# A minibinder against a bacterial DUF7700 protein

The binder covers a mixed surface on a bacterial DUF7700 domain-containing protein: the edge of a β-sheet, the loops around it and the neighbouring helical face. Aromatic and aliphatic side chains lie there among charged ones. All structures and binding effects described here come from computation, not from measurement.

Target sequence: MSLSRTFEAGNIWLTVEYRHFGGDEGYDIRVYSRINGNPRQILRFDCFRYQPHYHYDPLGRDERVELAGYGMSDAILWTLKQLTYHLPEMLTQAGYPDVAAGVQPEAVREAVAKLEEHLTAVLGRS

Starting binder, 72 residues: MTRYRIVVRDASGEEIPAPFDVSPGLKLDPLGDGRVRVTLDPRAFKDYDVFPFIRRAGDTVSVDLLVLPAQR

Backbone model:
Amino acid sequence: MSLSRTFEAGNIWLTVEYRHFGGDEGYDIRVYSRINGNPRQILRFDCFRYQPHYHYDPLGRDERVELAGYGMSDAILWTLKQLTYHLPEMLTQAGYPDVAAGVQPEAVREAVAKLEEHLTAVLGRS
Amino acid sequence: MTRYRIVVRDASGEEIPAPFDVSPGLKLDPLGDGRVRVTLDPRAFKDYDVFPFIRRAGDTVSVDLLVLPAQR
């Protein structure tokens, strides 16, 4: 069973977990919010070693965007940048403009910094 | 027959003409049954961050590109 870490940021929270899936592996970074009282995964960034990709509303849609020529580390760096600077726009694009409107930029920046610190520590051990 | 189109949108969600040639950083591969593989190379878009989103209506699959100024 993989261990997951959670980073709270106002109306959203981030999770990170190392996953093995379909002959691939890497860090799975997810964005959640509460929708009508229930946790909902709104974004998932599968920063995998061989086929890194991401999803908008992955439980409601069976679609992904591939990150051409990226390895795990580059996909992680790209993901952290998007979470830091473009999270409201990506949440809106996923179909959750009310969640986007509630985003607290300073809280997100702090949570992403903690996530980056965590990832730096675990990647430094490999 | 499935039809594919690219629609470029600004931060307000308004459809705009593409401000640059998107084809070096964006590839669409139909997979059948209205499914499409979207491949993005963010490094191809120097002054912009580009976010494809797949939208379906009838026989048309649109790839909506949200285009934002790149952060520095």
């Amino acid at each position: 069973m993989s261990l997951s870490r959670t980073f709270e940021a106002g109306n959203i929270w981030l999770t990170v977990e190392y996953r093995h899936f379909g002959g691939d592996e890497g860090y799975d970074i997810r964005v959640y919010s509460r929708i009508n009282g229930n946790p909902r995964q709104i974004l998932r960034f599968d920063c995998f070693r061989y086929q890194p990709h991401y999803h908008y509303d992955p439980l409601g849609r069976d679609e992904r965007v591939e990150l051409a020529g990226y390895g795990m580390s580059d996909a992680i760096l790209w993901t952290l940048k998007q979470l830091t600077y473009h999270l409201p726009e990506m949440l809106t694009q996923a179909g959750y403009p009310d969640v986007a409107a509630g985003v607290q930029p300073e809280a997100v920046r702090e949570a992403v910094a903690k996530l980056e610190e965590h990832l730096t520590a675990v990647l430094g051990r490999s | 027959m499935t039809r594919y189109r690219i629609v470029v949108r600004d931060a307000s969600g308004e459809e705009i003409p593409a401000p640059f040639d998107v084809s070096p950083g964006l590839k669409l591969d139909p997979l059948g049954d209205g499914r499409v593989r979207v491949t993005l190379d963010p490094r191809a878009f120097k002054d912009y961050d580009v976010f494809p989103f797949i939208r379906r209506a009838g026989d048309t699959v649109s790839v909506d590109l949200l285009v934002l100024p790149a952060q520095r």

At the start, strand 3 of the binder pairs with the target backbone at E66 and A68, and the following loop reaches target Y70 and W78. Binder strand 4 runs past target Y56 and the helical face, which strand 5 also touches. Each trial edits the best design so far, initially this starting binder.

## The binder's P42 loop and strand 4

If P42L+F53L is engineered into the binder, the target is predicted to find it a looser partner. Loop residue P42 originally rests against target L67, Y70 and W78, while F53 on strand 4 meets target Y56, R61 and Q93. The variant has no reliable bound structure. Losing either the rigid proline or the aromatic ring could be responsible, and both edits are dropped.

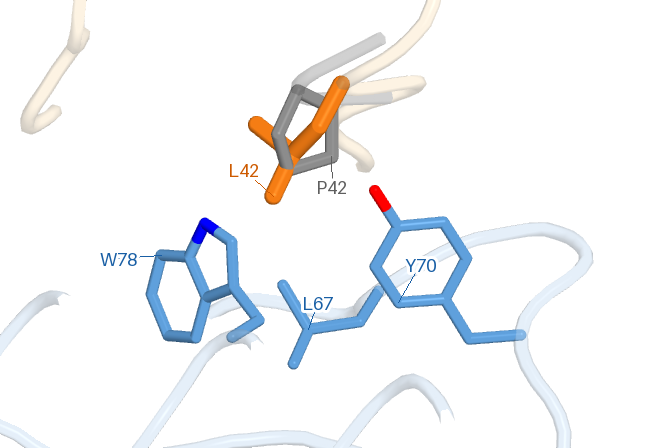
P42L beside target L67, Y70 and W78, with the old side chain gray, the new one orange and target residues blue. The close-ups each come from a single predicted structure, whose polar contacts are dashed; the description keeps to bonds found in a majority of the models.

Next comes F51I+F53M, and the resulting binder is computed to hold the target more tightly than the starting design does. On strand 4, I51 keeps the phenylalanine's contacts with target H86 and M90 but loses Q82, and M53 retains only Q93. Thinner contacts do not explain a gain, though a smaller side chain may seat the strand more easily. Both edits carry forward, with the credit unassigned.

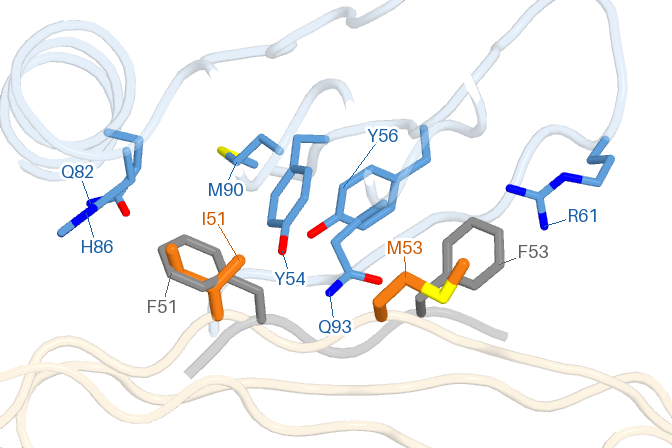
F51I+F53M among target Y54, Y56, R61, Q82, H86, M90 and Q93.

Against the best design so far, the P52A variant loses heavily on predicted affinity. P52, in strand 4, lies against target V65 and hydrogen-bonds through its backbone to target Y56. With alanine, the binder's placement becomes uncertain. In this sequence, the proline ring may help hold the strand in shape, and it stays.

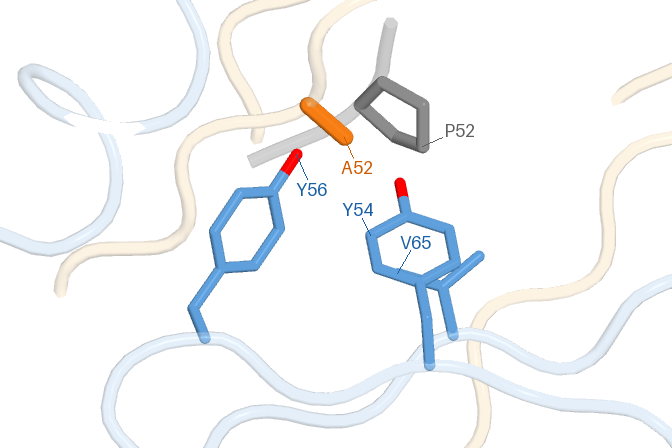
P52A laid onto the earlier design's pose, near target Y54, Y56 and V65.

## Binder strand 3, its loop and position 53

In the models, L40M+P42L appears to compromise binding severely. M40 preserves strand 3's backbone hydrogen bonds to target E66 and A68. L42 still touches target Y70 and W78 but no longer L67. Both trials containing P42L fare poorly, which suggests that the compact proline suits this aromatic patch, although neither isolates it. The pair is discarded.

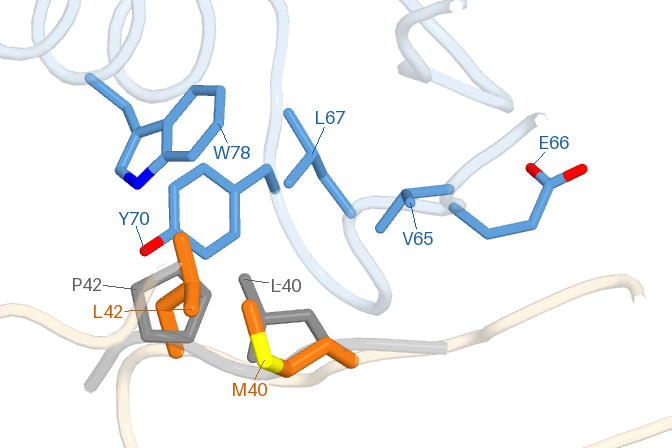
L40M+P42L beside target V65, E66, L67, Y70 and W78.

R37N+M53V likely leaves the binder's predicted grip about as tight as that of the best design so far. On strand 3, the long R37 lies against target E66, which the shorter asparagine only grazes. V53 touches target Q93 just as methionine does. Either both substitutions matter little here or their effects cancel, and neither is kept.

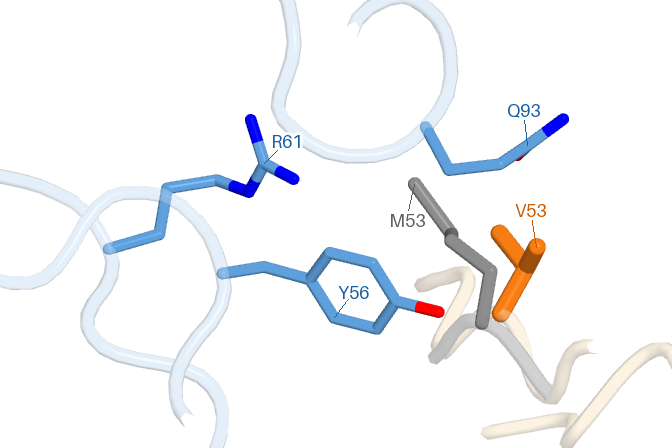
M53V near target Y56, R61 and Q93.

In silico, D41K+M53F should raise affinity for the target. Loop residue D41 merely brushes target A68 and Y70, whereas K41 settles against A68. The restored F53 adds target Y56 and E89 to its Q93 contact. Nearby, binder R43 gains a hydrogen bond to the backbone of target G69, while P42 leaves target L67.

The broad ring plausibly covers more surface, and lysine may suit a region flanked by the target's acidic E66 and D74. Their shares cannot be separated. The best design so far now differs from the start by D41K+F51I.

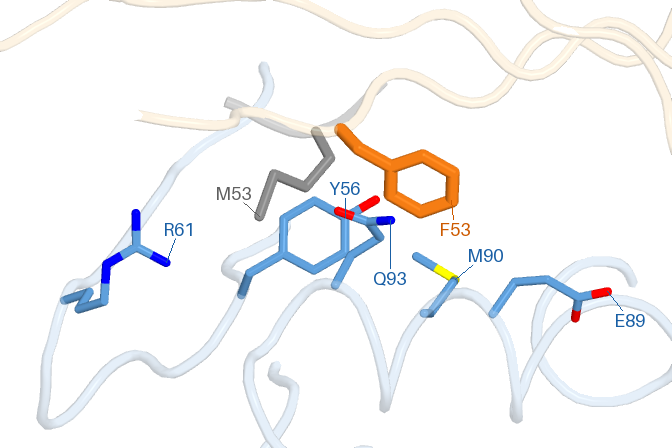
M53F among target Y56, R61, E89, M90 and Q93.

## The binder's strands 3 and 5

With T39A+L68M built into the binder, the target is expected to find it a looser partner. T39 on strand 3 sits against target E66 and A68, which alanine hardly reaches. On strand 5, M68 keeps the leucine's contact with target H86. The loss may reflect threonine's extra bulk or its preference for strands, but the methionine could contribute too. Neither edit is retained.

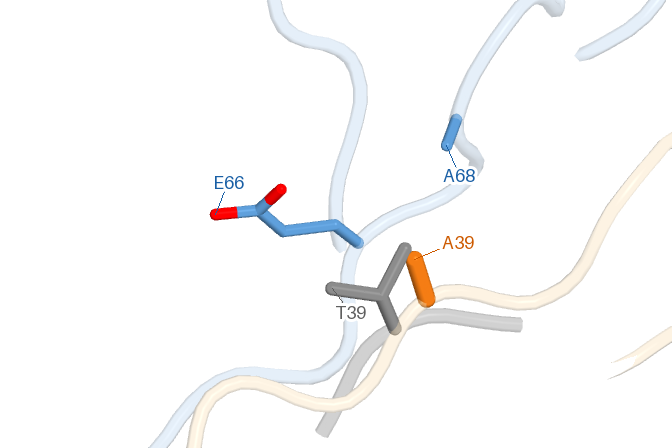
T39A beside target E66 and A68.

The edit pair R55N+L66A gives a binder predicted to be much looser than the best design so far, with no dependable docking position. R55 on strand 4 has no lasting target contact, while L66 on strand 5 leans on target E89. Alanine could leave a gap there, or asparagine could weaken the binder's own sheet. Both edits are set aside.

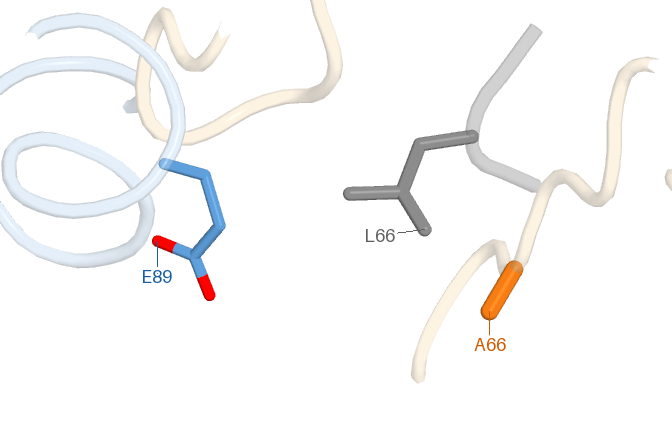
L66A laid onto the earlier design's pose, next to target E89.

Against the best design so far, V38I+R43Y loses by a wide margin on computed affinity. I38 keeps valine's contact with target V65 and its backbone pairing with E66. In the loop, R43 bonds to the backbone of target G69, lies on Y70 and forms a salt bridge with D74. Tyrosine touches and hydrogen-bonds to D74 alone.

The loop also shifts: binder L40 gains target L67 and W78, and P42 trades W78 for G69, while K41 leaves target A68. The lost charge pairing is a plausible but unisolated cause, and the variant is dropped.

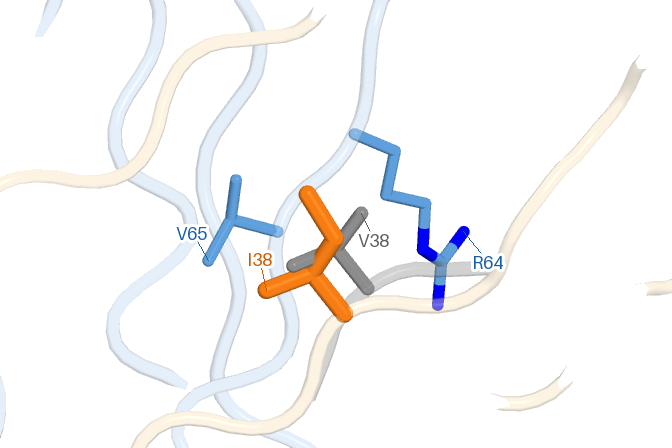
V38I near target R64 and V65.

## Binder strand 4 and the K41 loop

K41P+F53V appears, in the predictions, to undermine binding badly. K41 ordinarily contacts target A68, and F53 spans target Y56, E89 and Q93, but the variant finds no convincing placement. Valine at 53 is tolerated in the earlier R37N+M53V trial, so suspicion falls partly on proline restricting the loop. That comparison involves a different background, however. K41 and F53 remain.

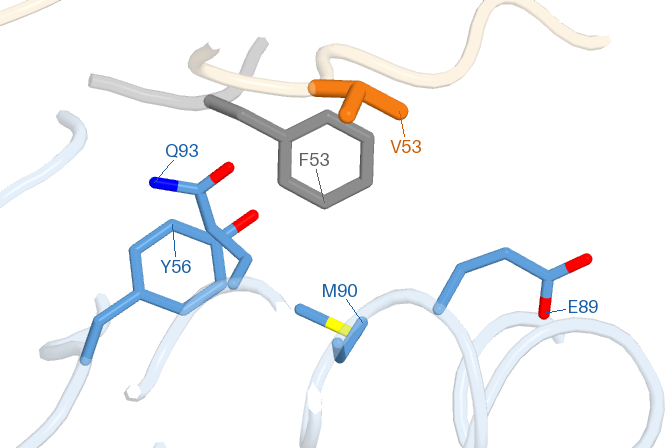
F53V near target Y56, E89, M90 and Q93.

F53N+I54L likely makes the modelled binder far looser than the best design so far. The small, polar N53 keeps target Q93 but loses Y56 and E89. L54 touches target E63 as isoleucine does. Reduced packing may be to blame, and both new residues also favor strands less than those they replace. Neither is adopted.

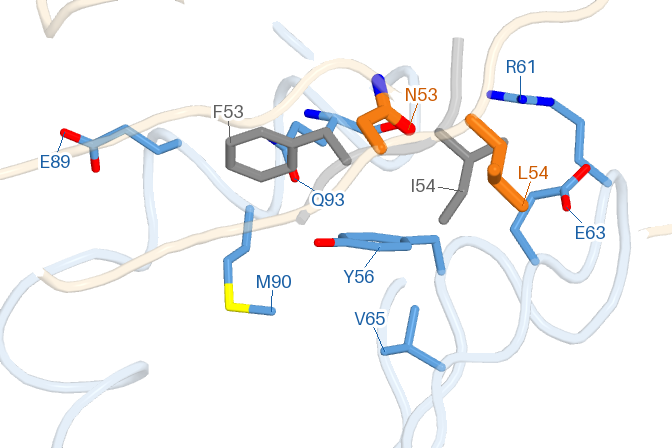
F53N+I54L among target Y56, R61, E63, V65, E89, M90 and Q93.

By calculation, R56Y should lower affinity for the target. R56 on binder strand 4 forms a salt bridge with target E63, whereas the neutral tyrosine scarcely meets it. A new backbone hydrogen bond from binder I54 to target Q93 does not make up the difference. Since this edit stands alone, it points fairly directly to the value of the charge pair, and arginine stays.

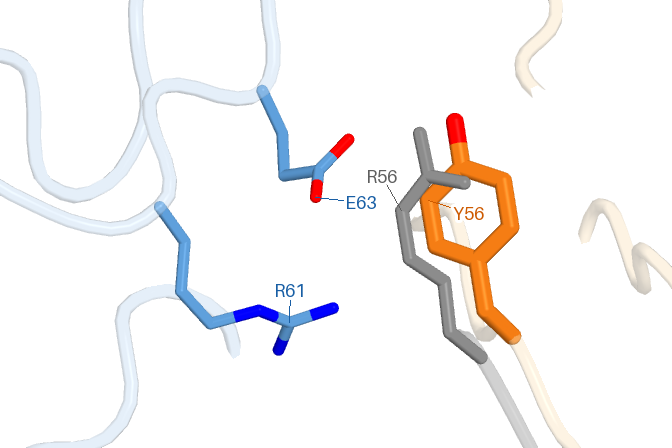
R56Y beside target R61 and E63.

## Around binder position 40

If the binder takes on L40I+P42R, the target is predicted to find it a much looser partner. I40 keeps the backbone pairing with target E66 and A68 and adds V65. R42 retains target Y70 and gains G69, a backbone bond with A68 and a salt bridge with D74, but gives up W78.

Meanwhile, binder K41 loses target A68, and R43 loses its hold on target G69 and Y70. The new contacts seem to come at the expense of the existing loop arrangement, and the pair is rejected.

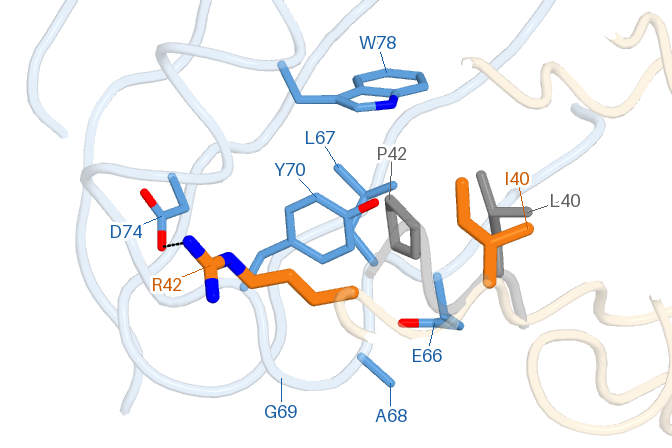
L40I+P42R among target E66, L67, A68, G69, Y70, D74 and W78.

For R37L+L40K, the resulting binder is computed to be far looser than the best design so far, and its position on the target is unresolved. R37 forms a salt bridge with target E66 in the current design, which leucine cannot do. L40 pairs with the target backbone, and lysine would bring a charge close to hydrophobic target L67 and W78. Either could hurt, and neither carries forward.

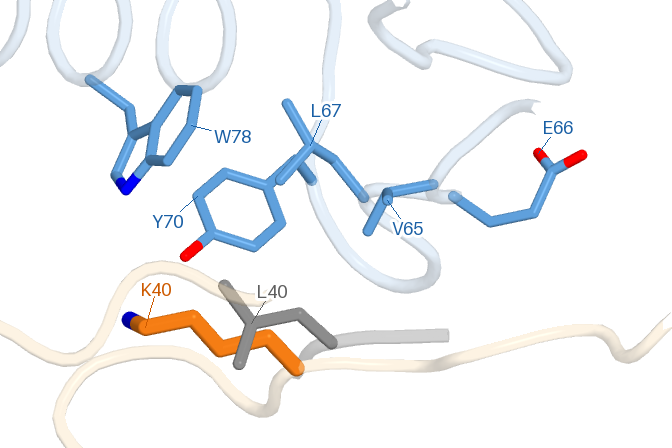
L40K near target V65, E66, L67, Y70 and W78.

Compared with the best design so far, L40V+I54N falls well behind on predicted affinity and yields no trustworthy complex. L40 bonds through its backbone to target E66 and A68, and I54 rests on target E63. Valine could in principle make the same backbone bonds, so those contacts leave the result unexplained. Lost hydrophobic bulk on either strand is a possibility. Both edits are dropped.

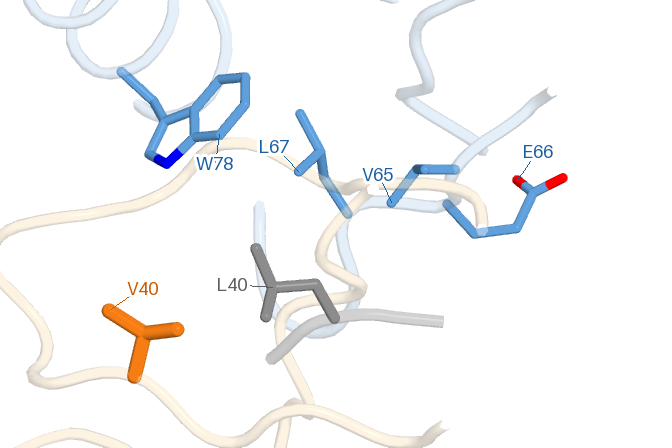
L40V laid onto the earlier design's pose, near target V65, E66, L67 and W78.

## The middle of binder strand 4 and the chain ends

Going by the models, P52F+F53I appears to damage binding greatly. P52 now makes backbone hydrogen bonds to target Y54 and Y56 and touches V65, while F53 covers target Y56, E89 and Q93. The variant cannot be placed with confidence. Phenylalanine may be too large at 52, and isoleucine removes the ring next door, so either could contribute. The pair is not kept.

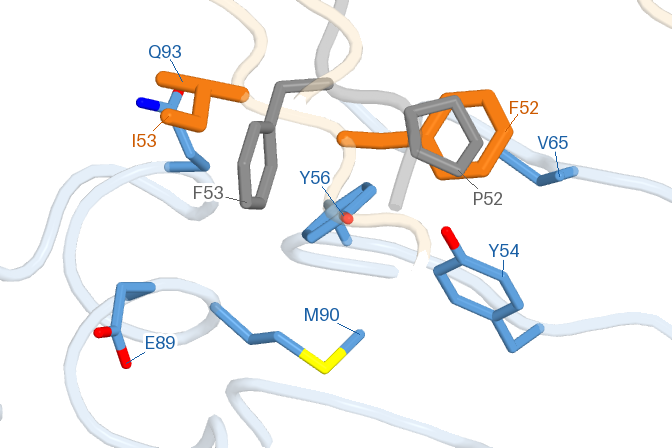
P52F+F53I laid onto the earlier design's pose, among target Y54, Y56, V65, E89, M90 and Q93.

P52A, tried again, likely makes the modelled binder tighter than the best design so far. A52 keeps the contact with target V65 and the backbone bond to Y54. It loses the bond to target Y56, but the backbone of binder I54 picks one up. Binder I51 also gains target Y54, and P42 regains target L67. The edit carries forward.

The same edit is predicted to be very harmful in the earlier background, which has D41 and M53. Perhaps removing proline lets the strand settle only when K41, F53 or both steady the interface.

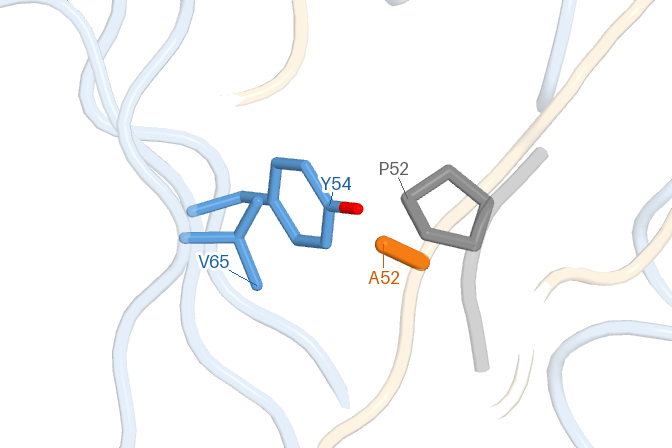
P52A beside target Y54 and V65.

In silico, F53Y+Q71D should lower affinity sharply, leaving no well-defined binding position. F53 now sits against target Y56, M90 and Q93, where an added hydroxyl may lack room or a partner. Q71, near the binder's C-terminus, lies on target Y85 and bonds through its backbone to K81. The shorter, charged aspartate may fit there less well. The cause stays open, and neither edit is taken up.

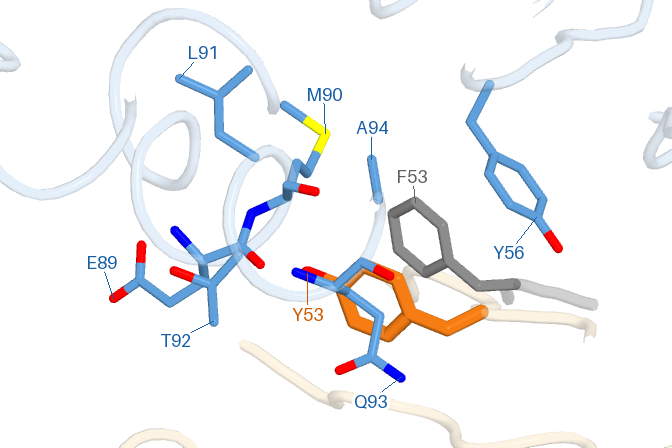
F53Y laid onto the earlier design's pose, near target Y56, E89, M90, L91, T92, Q93 and A94.

Once R5E is put into the binder, the target is expected to find it a far looser partner. R5 lies on strand 1 without any persistent target contact, yet the variant has no credible bound arrangement. Interface contacts do not explain this. The charge reversal might disturb the binder's fold or its overall electrostatics, and R5 is retained.

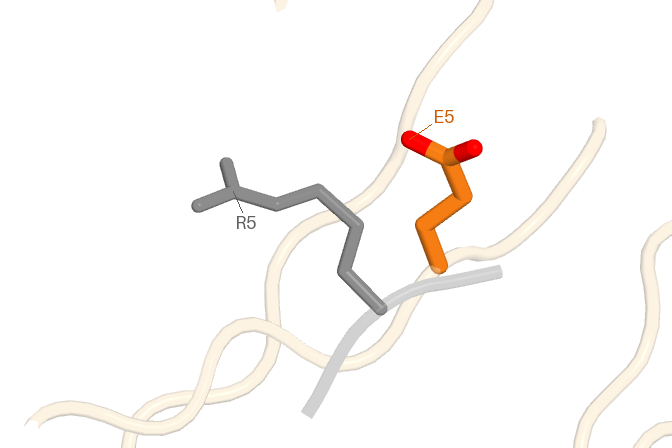
R5E laid onto the earlier design's pose, with no target residue close enough to be drawn.

## The whole interface

The overall best design carries D41K+F51I+P52A. It is predicted to bind far better than the start, and its modelled interface is well defined.

Final binder: MTRYRIVVRDASGEEIPAPFDVSPGLKLDPLGDGRVRVTLKPRAFKDYDVIAFIRRAGDTVSVDLLVLPAQR

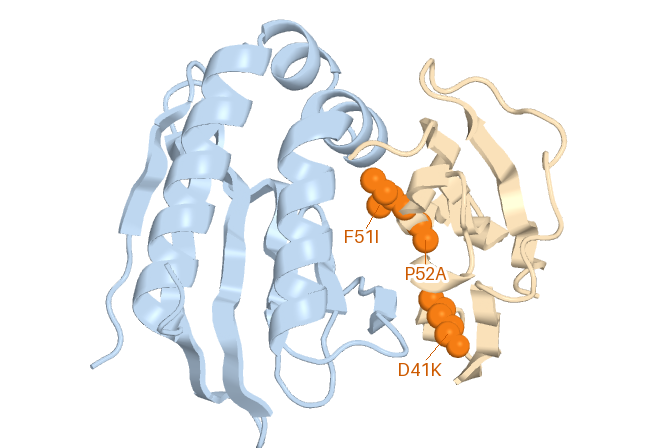
The final complex, with the target pale blue, the binder pale orange and side chains that differ from the start as orange spheres.

The predictions favor a binder that pairs its backbone with target E66 and A68 through V38 and L40, with T39 packed alongside. In the next loop, they favor compact P42 against target L67, Y70 and W78, flanked by positive K41 and R43, the latter pairing with target D74. Every variant replacing L40 or P42 is predicted to bind worse, though each carries a second edit.

On strand 4, the preferred design places aliphatic I51 against target Y54, W78, Q82, H86 and M90, and aromatic F53 against target Y56, M90 and Q93. Small A52 between them is favored only in the background containing K41 and F53. Hydrophobic I54 lies on target Y56, E63 and V65, and positive R56 pairs with E63 despite the nearby target R61. Along the helical face, binder D49 pairs with target K81 and H86, L66 and L68 cover target E89, and Q71 rests on target Y85.

The clearest changes to avoid, according to the predictions, are R56Y and R5E, each tried alone. Paired edits also caution against proline at binder position 41, a charge at 40, bulk at 52, polar residues at 53 or 54, and trimming T39 or L66 to alanine. Extra contacts do not guarantee better predicted binding, and an edit's effect can reverse when other positions change.